# Editing a minibinder against bacteriophage Gp15

The starting design was a helical minibinder of 92 residues, modelled against the bacteriophage Gp15 protein from Bacillota.

Target sequence: MKKWSHLYDFKQNQSSKENFRWYDLYEDWDLIEASFAQQYGIRLRHEPYMPWSEFSALLTGLNHETPLGQIISIRSEDDKDMLKNFSAKEKKLRNEWRSKEAKRLIKDNPDIIESQLSGLQSALKAAYTN

Starting binder: MTQEELIRELIREVASEYLDDPEEVEEVVDAIVELLKERGLKTVREILENLTFRLIREIAKGLMEKLDVDPEDRSAMYDIVVEAMEKLGEAA

This is the structural model for those sequences.
Amino acid sequence: MKKWSHLYDFKQNQSSKENFRWYDLYEDWDLIEASFAQQYGIRLRHEPYMPWSEFSALLTGLNHETPLGQIISIRSEDDKDMLKNFSAKEKKLRNEWRSKEAKRLIKDNPDIIESQLSGLQSALKAAYTN
Amino acid sequence: MTQEELIRELIREVASEYLDDPEEVEEVVDAIVELLKERGLKTVREILENLTFRLIREIAKGLMEKLDVDPEDRSAMYDIVVEAMEKLGEAA
Repeated sequence: MKKWSHLYDFKQNQSSKENFRWYDLYEDWDLIEASFAQQYGIRLRHEPYMPWSEFSALLTGLNHETPLGQIISIRSEDDKDMLKNFSAKEKKLRNEWRSKEAKRLIKDNPDIIESQLSGLQSALKAAYTN
Repeated sequence: MTQEELIRELIREVASEYLDDPEEVEEVVDAIVELLKERGLKTVREILENLTFRLIREIAKGLMEKLDVDPEDRSAMYDIVVEAMEKLGEAA
């Protein structure tokens, strides 16, 4: 396998690059397919002609009841009353995502200022201790 | 400027946002152009007319396969393809 040692962005990108993301098009593809089937009745594998702009609009329209929406809710939960009721599986899903995304954010934004870095360090500590 | 030169330049602009090494940038540019040519897509107009989520997914998977991309880098390669294909469609 080829490893891309220089894979990061030097230029100011869209807000999603600099923000903590709650899903990823590549990693969450199965959840996206399931969510389109559930919410819209659309089987993406059988939609060879759906324009990218339409796909993007429908993706942002997915609700919290879909598989993707449920995973986003787990990954993004910060309410301590909700968190104390999370199952071991939910805690694992949340911690694994948040740890990985914190590492991606630091890797992709090497010019993060000191105050932002301190906040990221706190998020990483929290992710590893949950 | 030929259509291929335009397409290469637009892809290069996106790839260079993600990659420092000019050699790696050109590997990505060459791979994406080859994948587009394999599908008969030679102009930005043809790309726009076929700009579907399926095309983007197919180009991204082809790129990862051609360059044997490590799992940890696959999401970033997918992002490069999404941004490049969007830019090509906008240029049409």

All structures and effects on binding here are a model's predictions, presumably reasonable guesses but never measured.

The binder sat on the target mainly through helices 4 and 5. Its Phe53 nestled among target Trp29, Leu44, Glu47, Met50, Trp52 and Phe55, while its Leu51 and Phe53 made backbone hydrogen bonds to target Trp52 and Met50. Binder Met64, Arg74 and Tyr78 gathered around target Tyr26, and Asp73 and Asp79 formed salt bridges with target Lys107 and Arg21.

Each candidate was built on, and compared with, the best design so far, called the template. Residues belong to the binder unless marked as the target's.

## 1. M64F+E83R

Met64, in helix 4, lay against target Tyr26, and Glu83, in helix 5, grazed target Gln14. There was reason to expect stronger binding from this pair, and the candidate became the template.

Phe64 kept the Tyr26 contact, while Arg83 had no lasting partner. Elsewhere, Tyr18 reached target Phe10 and Glu24 hydrogen-bonded to target Ser5. An aromatic ring may suit a tyrosine neighbour better than flexible methionine does, but neither edit was tested alone.

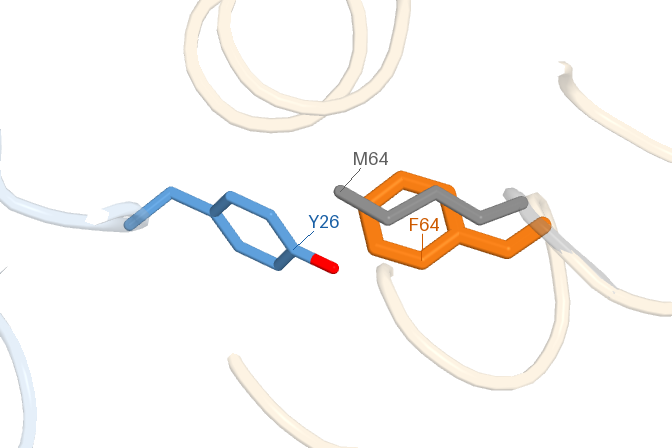
M64F beside target Tyr26, with the old side chain gray, the new one orange and target residues blue. Here and below, any dashes link polar atoms that lie close in one sampled model; some don't hold up in repeat predictions, and the text doesn't count them.

## 2. R54N

Arg54, near the start of helix 4, rested on target Pro48. The R54N variant was predicted to bind more tightly than the template, and it was carried forward.

Asn54 touched the same proline, so the contacts did not explain the gain. A short, neutral, polar side chain may fit this spot more easily than a long, charged one.

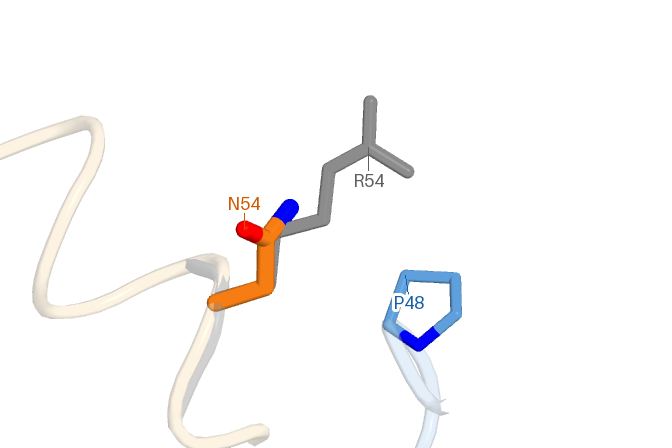
R54N beside target Pro48.

## 3. T2S+F53G

Thr2 had no regular target contact, whereas Phe53 filled the largely hydrophobic pocket lined by target Trp29, Leu44, Met50, Trp52 and Phe55. The predicted direction for binding was downward, and the template stayed.

Ser2 remained off the interface. Gly53 only brushed target Met50 and Trp52, the backbone bond to Met50 disappeared, and the binder moved, with Val82 meeting target Leu25. Emptying the pocket was the likelier cause, though the edits came together.

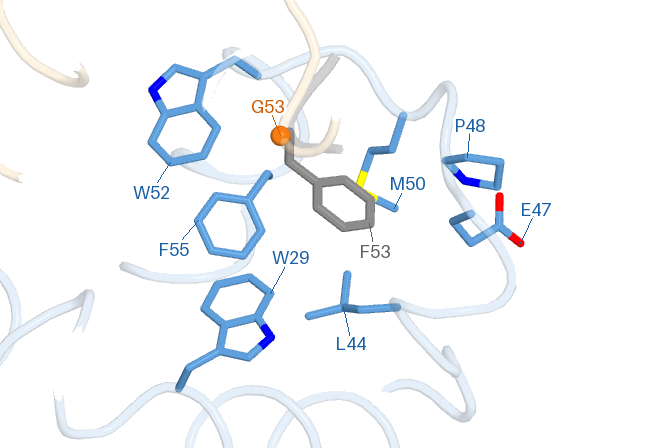
F53G among target Trp29, Leu44, Met50, Trp52 and Phe55.

## 4. N54I+D70M

Asn54 lay on target Pro48, and Asp70, in a loop, skimmed target Met1 and Lys3. The model gave reason to expect weaker binding, so the pair was dropped.

Ile54 still touched the proline, and Met70 found no partner. Both edits traded a polar group for a hydrophobic one without gaining contacts, which may have left greasy surface exposed to water.

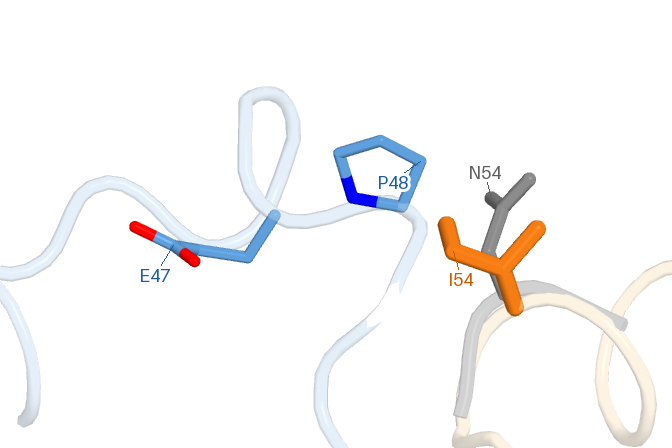
N54I near target Glu47 and Pro48.

## 5. F64L+R74E

Phe64 and Arg74 both leaned on target Tyr26, from helices 4 and 5 respectively. This variant was expected to bind less tightly than the template and was set aside.

Both new residues still touched the tyrosine, and Glu74 even hydrogen-bonded to it, but the binder changed position. Losing an aromatic ring, or a positive charge beside the target's acidic Asp24 and Glu27, could have outweighed the new bond.

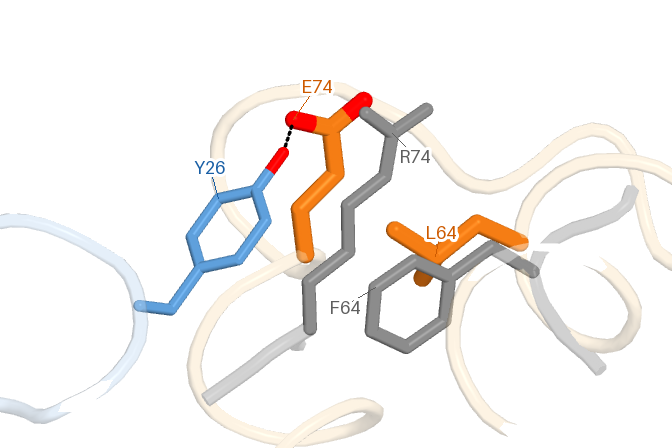
F64L and R74E around target Tyr26.

## 6. L67F

Leu67, in helix 4, sat against target Trp4. With phenylalanine there, predicted binding went down, and the edit was not kept.

Phe67 did not hold the Trp4 contact, and the binder settled differently. The larger, rigid ring probably did not fit the space that leucine occupied.

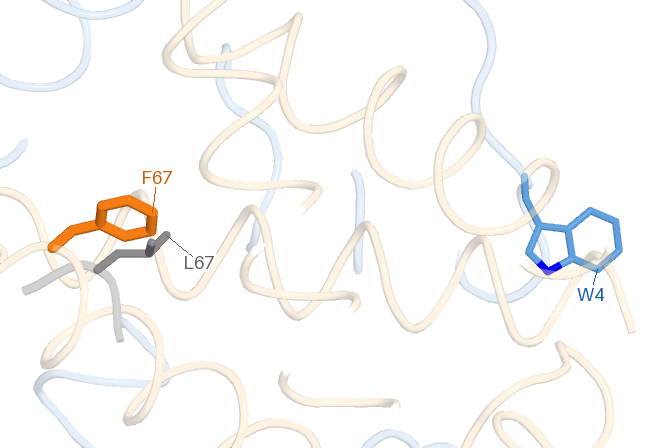
L67F beside target Trp4.

## 7. L48K+K61Y

Neither Leu48, in helix 3, nor Lys61, in helix 4, had a consistent target contact. The prediction pointed to stronger binding, and this candidate became the template.

Lys48 stayed clear of the target, but Tyr61 joined the group around target Tyr26. Arg74 gained a hydrogen bond to that tyrosine, and Ser75 gained one to target Glu27. Enclosing Tyr26 with another ring was a plausible reason, although a contribution from Lys48 could not be excluded.

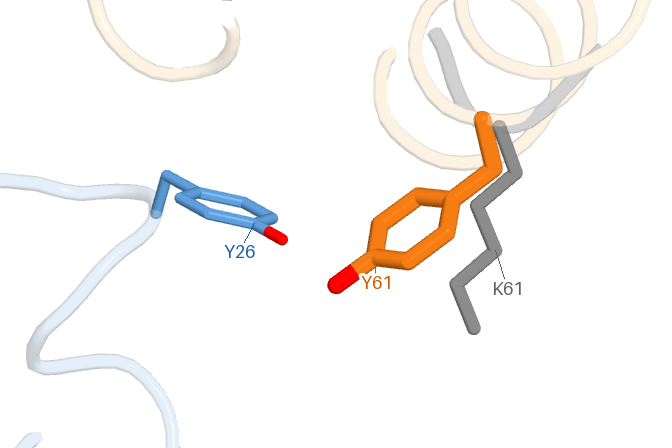
K61Y beside target Tyr26.

## 8. V28L

Val28, in helix 2, touched target Trp4. The V28L variant was predicted to bind about as well as the template, which was retained.

Leu28 lost that contact. The backbone bond from Tyr18 to target Tyr8 also went, as did the bonds from Glu24 to target Ser5. These links to the target's N-terminal loop apparently contributed little.

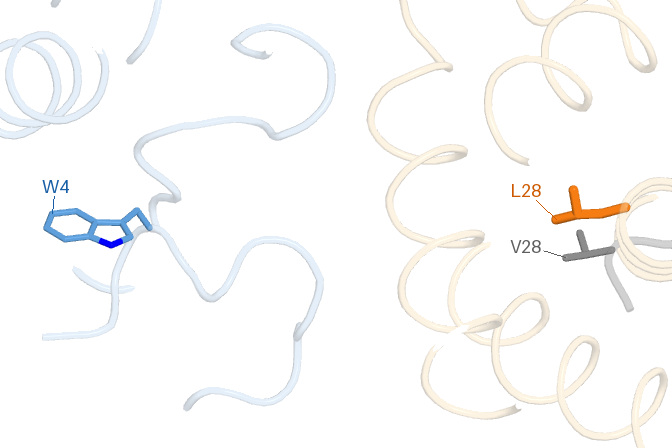
V28L beside target Trp4.

## 9. L19W+E27H

Leu19, in the loop after helix 1, lay against target Trp4 and Leu7, while Glu27, in helix 2, only just reached target Trp4. Predicted binding moved neither up nor down, and the template stood.

Neither new residue engaged the target. The binder shifted and shed the same hydrogen bonds to target Tyr8 and Ser5, again suggesting that this edge was dispensable.

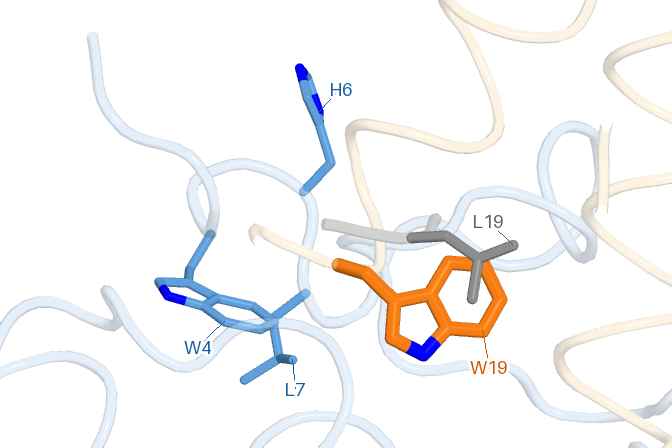
L19W near target Trp4, His6 and Leu7.

## 10. D21E+E24K

Asp21, in a loop, grazed target Ser5. Glu24, in helix 2, touched target Trp4 and hydrogen-bonded to both the side chain and backbone of target Ser5. There was reason to expect neither stronger nor weaker binding, and the edits were not adopted.

Both positions came away from the target as the binder moved. Tyr18 and Leu19 let go of target Tyr8, Phe10 and Leu7, while Glu17 and Tyr18 met target Lys17, perhaps offsetting the loss.

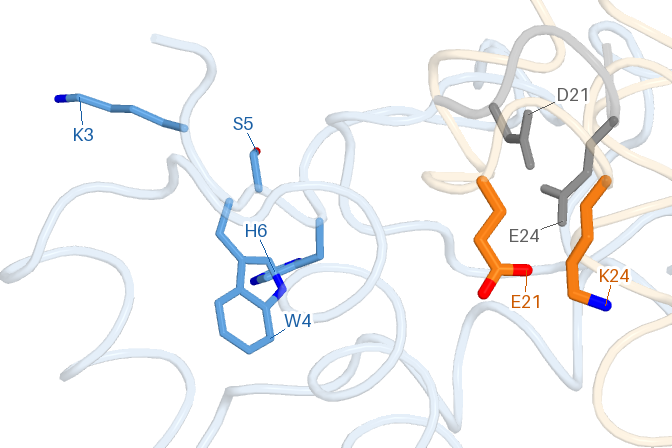
D21E and E24K near target Lys3, Trp4, Ser5 and His6.

## 11. R57W+A76N

Arg57, in helix 4, lay on target Trp29, and Ala76, in helix 5, fitted against target Leu7 and Asp9. This variant was predicted to bind far less tightly than the template and was discarded.

Trp57 touched target Tyr26 as well as Trp29, and Asn54 gained a backbone bond to target Pro48. Asn76 lost both of alanine's contacts, and the bonds to target Tyr8 and Ser5 vanished. Those bonds had gone before at no evident cost, so crowding by tryptophan or a poor fit for the larger, polar asparagine seemed likelier.

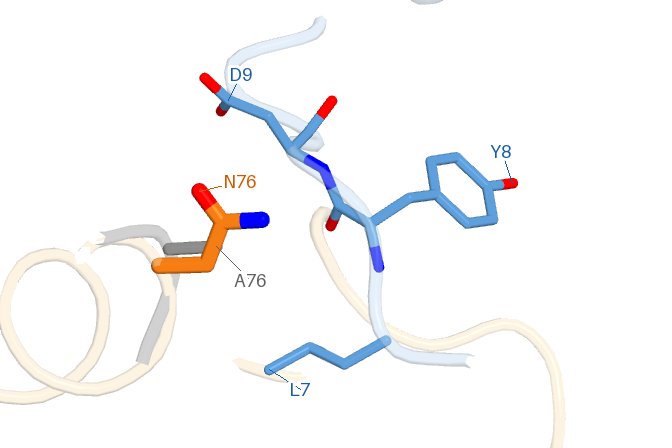
A76N near target Leu7, Tyr8 and Asp9.

## 12. D68T

Asp68, in the loop after helix 4, made glancing contact with target Lys2. The computed trend in binding was flat, leaving the template unchanged.

Thr68 had no stable partner. The aspartate had probably been too loosely engaged for its charge to matter.

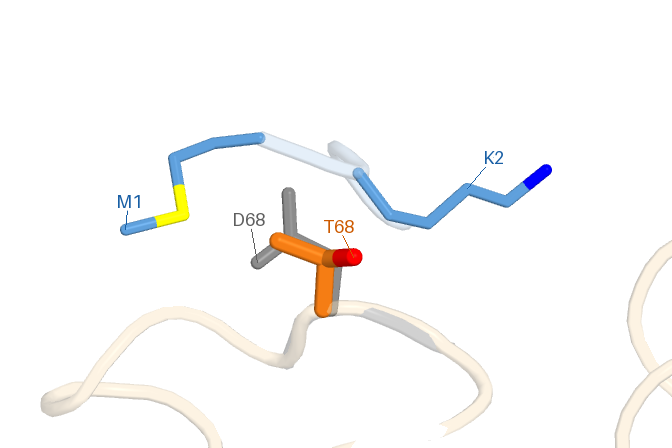
D68T near target Met1 and Lys2.

## 13. L19I

This candidate returned to Leu19 and its contacts with target Trp4 and Leu7. The model suggested no real change in binding, and leucine stayed.

Even its isomer lost both contacts. The binder repositioned, parting Tyr18 from target Tyr8 and Phe10 and Glu24 from target Trp4, while Glu17 met target Lys17 and Leu51 leaned on target Trp52. The arrangement seemed sensitive to side-chain shape, but the alternative served about equally well.

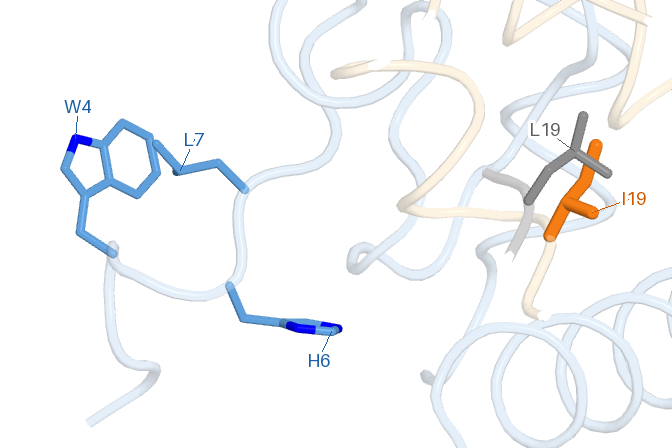
L19I near target Trp4, His6 and Leu7.

## 14. F53L+I56R

Phe53 occupied its pocket, and Ile56, one helical turn along, rested on target Trp52. The variant was expected to bind far less tightly than the template and was rejected.

Leu53 reached only target Trp29, Trp52 and Phe55, and Arg56 stayed against Trp52. The backbone bonds to target Met50 and Trp52 disappeared, along with Arg74's bond to target Tyr26. Thr52 slid from target Met50 to Pro48, and Arg57 came near the like charge of target Arg45. An underfilled pocket, a charge on a hydrophobic patch, or both could have been responsible.

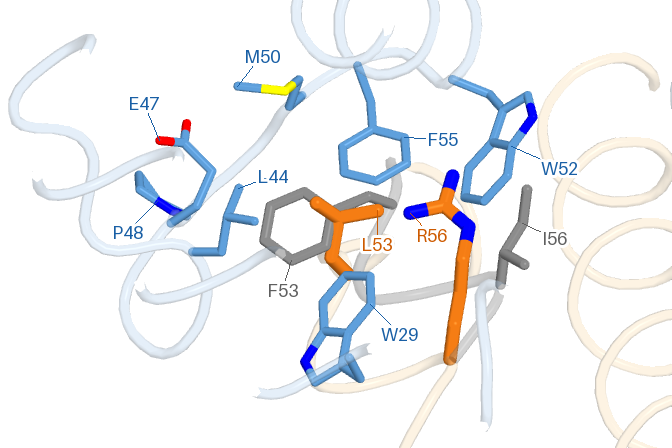
F53L and I56R with target Trp29, Leu44, Met50, Trp52 and Phe55.

## 15. E24Y

Glu24 touched target Trp4 and hydrogen-bonded to target Ser5. With tyrosine in its place, predicted binding held level, and the template was kept.

Tyr24 made no lasting contact. The binder moved much as in candidate 10, releasing target Leu7, Tyr8 and Phe10 from Tyr18 and Leu19 and bringing Glu17 to target Lys17. The glutamate appeared to influence placement more than predicted affinity.

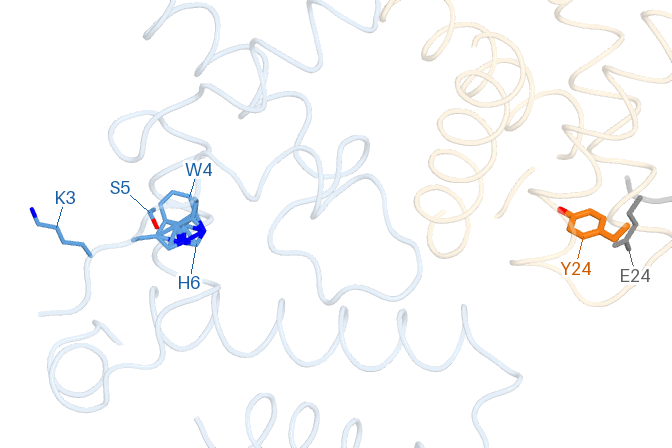
E24Y near target Lys3, Trp4, Ser5 and His6.

## 16. S75E

Ser75, in helix 5, hydrogen-bonded to target Asp24 and Glu27. There was reason to expect that S75E would weaken binding, so serine stayed.

Glu75 formed salt bridges with target Arg21 and Lys100, and Asp73 formed one with target Lys107. However, the new carboxylate sat close to target Asp24, Glu27 and Glu101. Repulsion and the loss of serine's hydrogen bonds probably outweighed the added bridges.

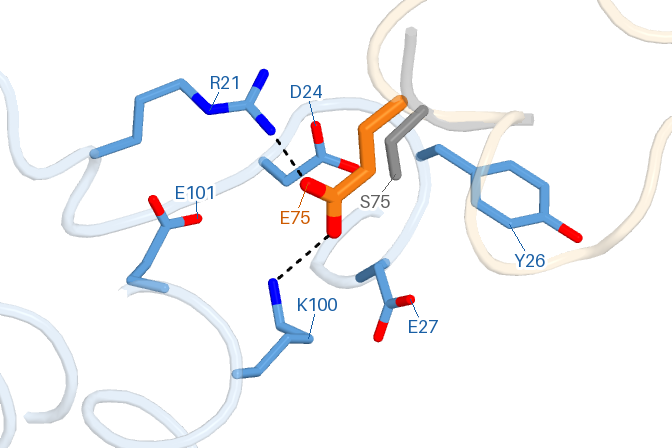
S75E among target Arg21, Asp24, Glu27, Lys100 and Glu101.

## 17. L19F

Phenylalanine replaced Leu19, the neighbour of target Trp4 and Leu7. The variant was predicted to bind about as well as the template and was not carried forward.

Phe19 lost both contacts and the binder shifted. Tyr18 left target Tyr8 and Phe10 to join Glu17 at target Lys17, and Glu24 left target Trp4. As with tryptophan and isoleucine, one modest set of contacts seemed to substitute for another.

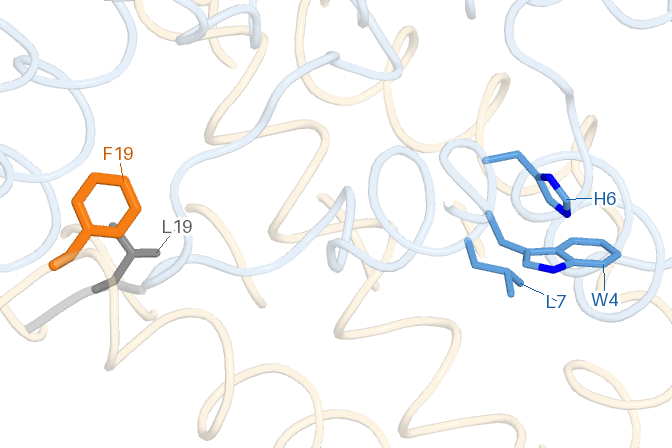
L19F near target Trp4, His6 and Leu7.

## 18. E24D+E27R

Glu24 engaged target Trp4 and Ser5, and Glu27 lightly touched target Trp4. The predicted effect on binding had no clear direction, so the template remained.

Asp24 kept the Trp4 contact and the bond to Ser5's backbone, but not the bond to its side chain. Arg27 lay on target Trp4 and bonded to the backbone of target Lys3. Asp68 gained a salt bridge to that lysine, while Asp73 left target Trp4. Polar bonds to a probably flexible terminus may offer little over bonds to water.

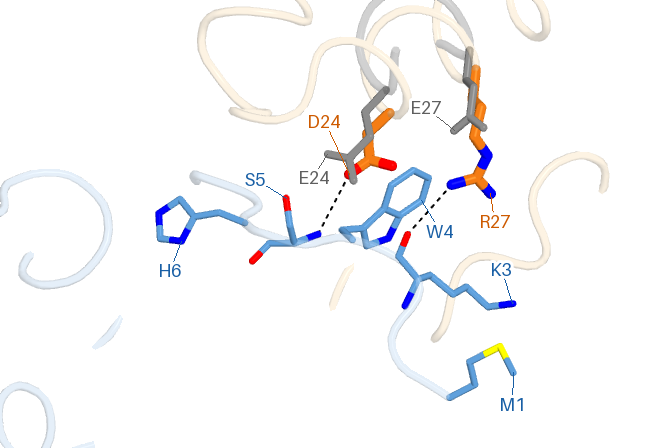
E24D and E27R near target Lys3, Trp4 and Ser5.

## 19. Y78F

Tyr78, in helix 5, lay against target Leu25 and Tyr26. The model gave reason to expect weaker binding without its hydroxyl, and the edit was dropped.

Phe78 kept both contacts, and Asp79 reached target Lys11. However, Thr52 lost its bond to the backbone of target Pro48, and Phe53 lost touch with target Glu47 and Pro48. The hydroxyl may have helped seat the binder indirectly, though the contacts did not show how.

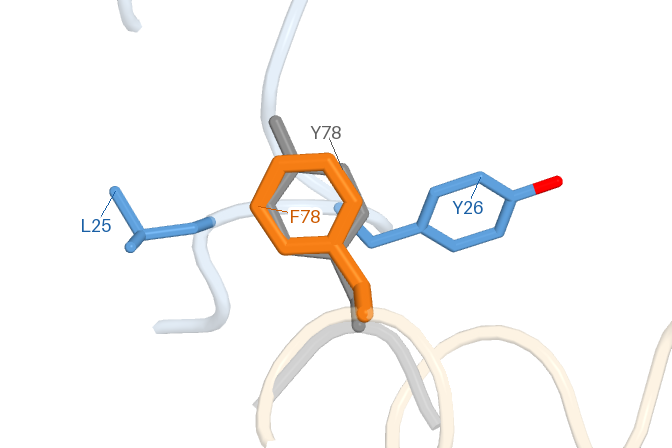
Y78F beside target Leu25 and Tyr26.

## The final design

The best design was candidate 7, carrying L48K+R54N+K61Y+M64F+E83R. Its interface was modelled with confidence, and its predicted binding was far better than the starting design's.

Final binder: MTQEELIRELIREVASEYLDDPEEVEEVVDAIVELLKERGLKTVREIKENLTFNLIREIAYGLFEKLDVDPEDRSAMYDIVVRAMEKLGEAA

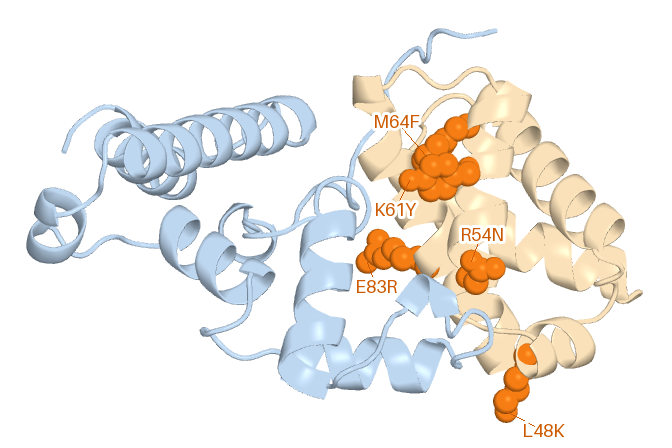
The final complex, with the target pale blue, the binder pale orange and side chains changed from the start as orange spheres.

## What this target wants

The predictions favor an interface carried by helices 4 and 5. At the pocket around target Trp29, Trp52 and Phe55, they favor Phe53 with hydrophobic Ile56 beside it, and intact backbone bonds to target Met50 and Trp52. Around target Tyr26, they favor aromatic Tyr61, Phe64 and Tyr78, the last with its hydroxyl, together with Arg74. Much of this evidence came from paired edits, so individual credit remains uncertain.

Single edits support a small polar residue at two positions, Asn54 by target Pro48 and Ser75 by target Asp24 and Glu27, and leucine over phenylalanine at 67.

The predictions argue against shrinking residue 53, placing an acid at 75, or enlarging 57 and 76 together. Edits at binder positions 19, 21, 24, 27, 28 and 68, facing the target's N-terminal loop, changed contacts without changing predicted binding, so they look tolerant but offered no gain.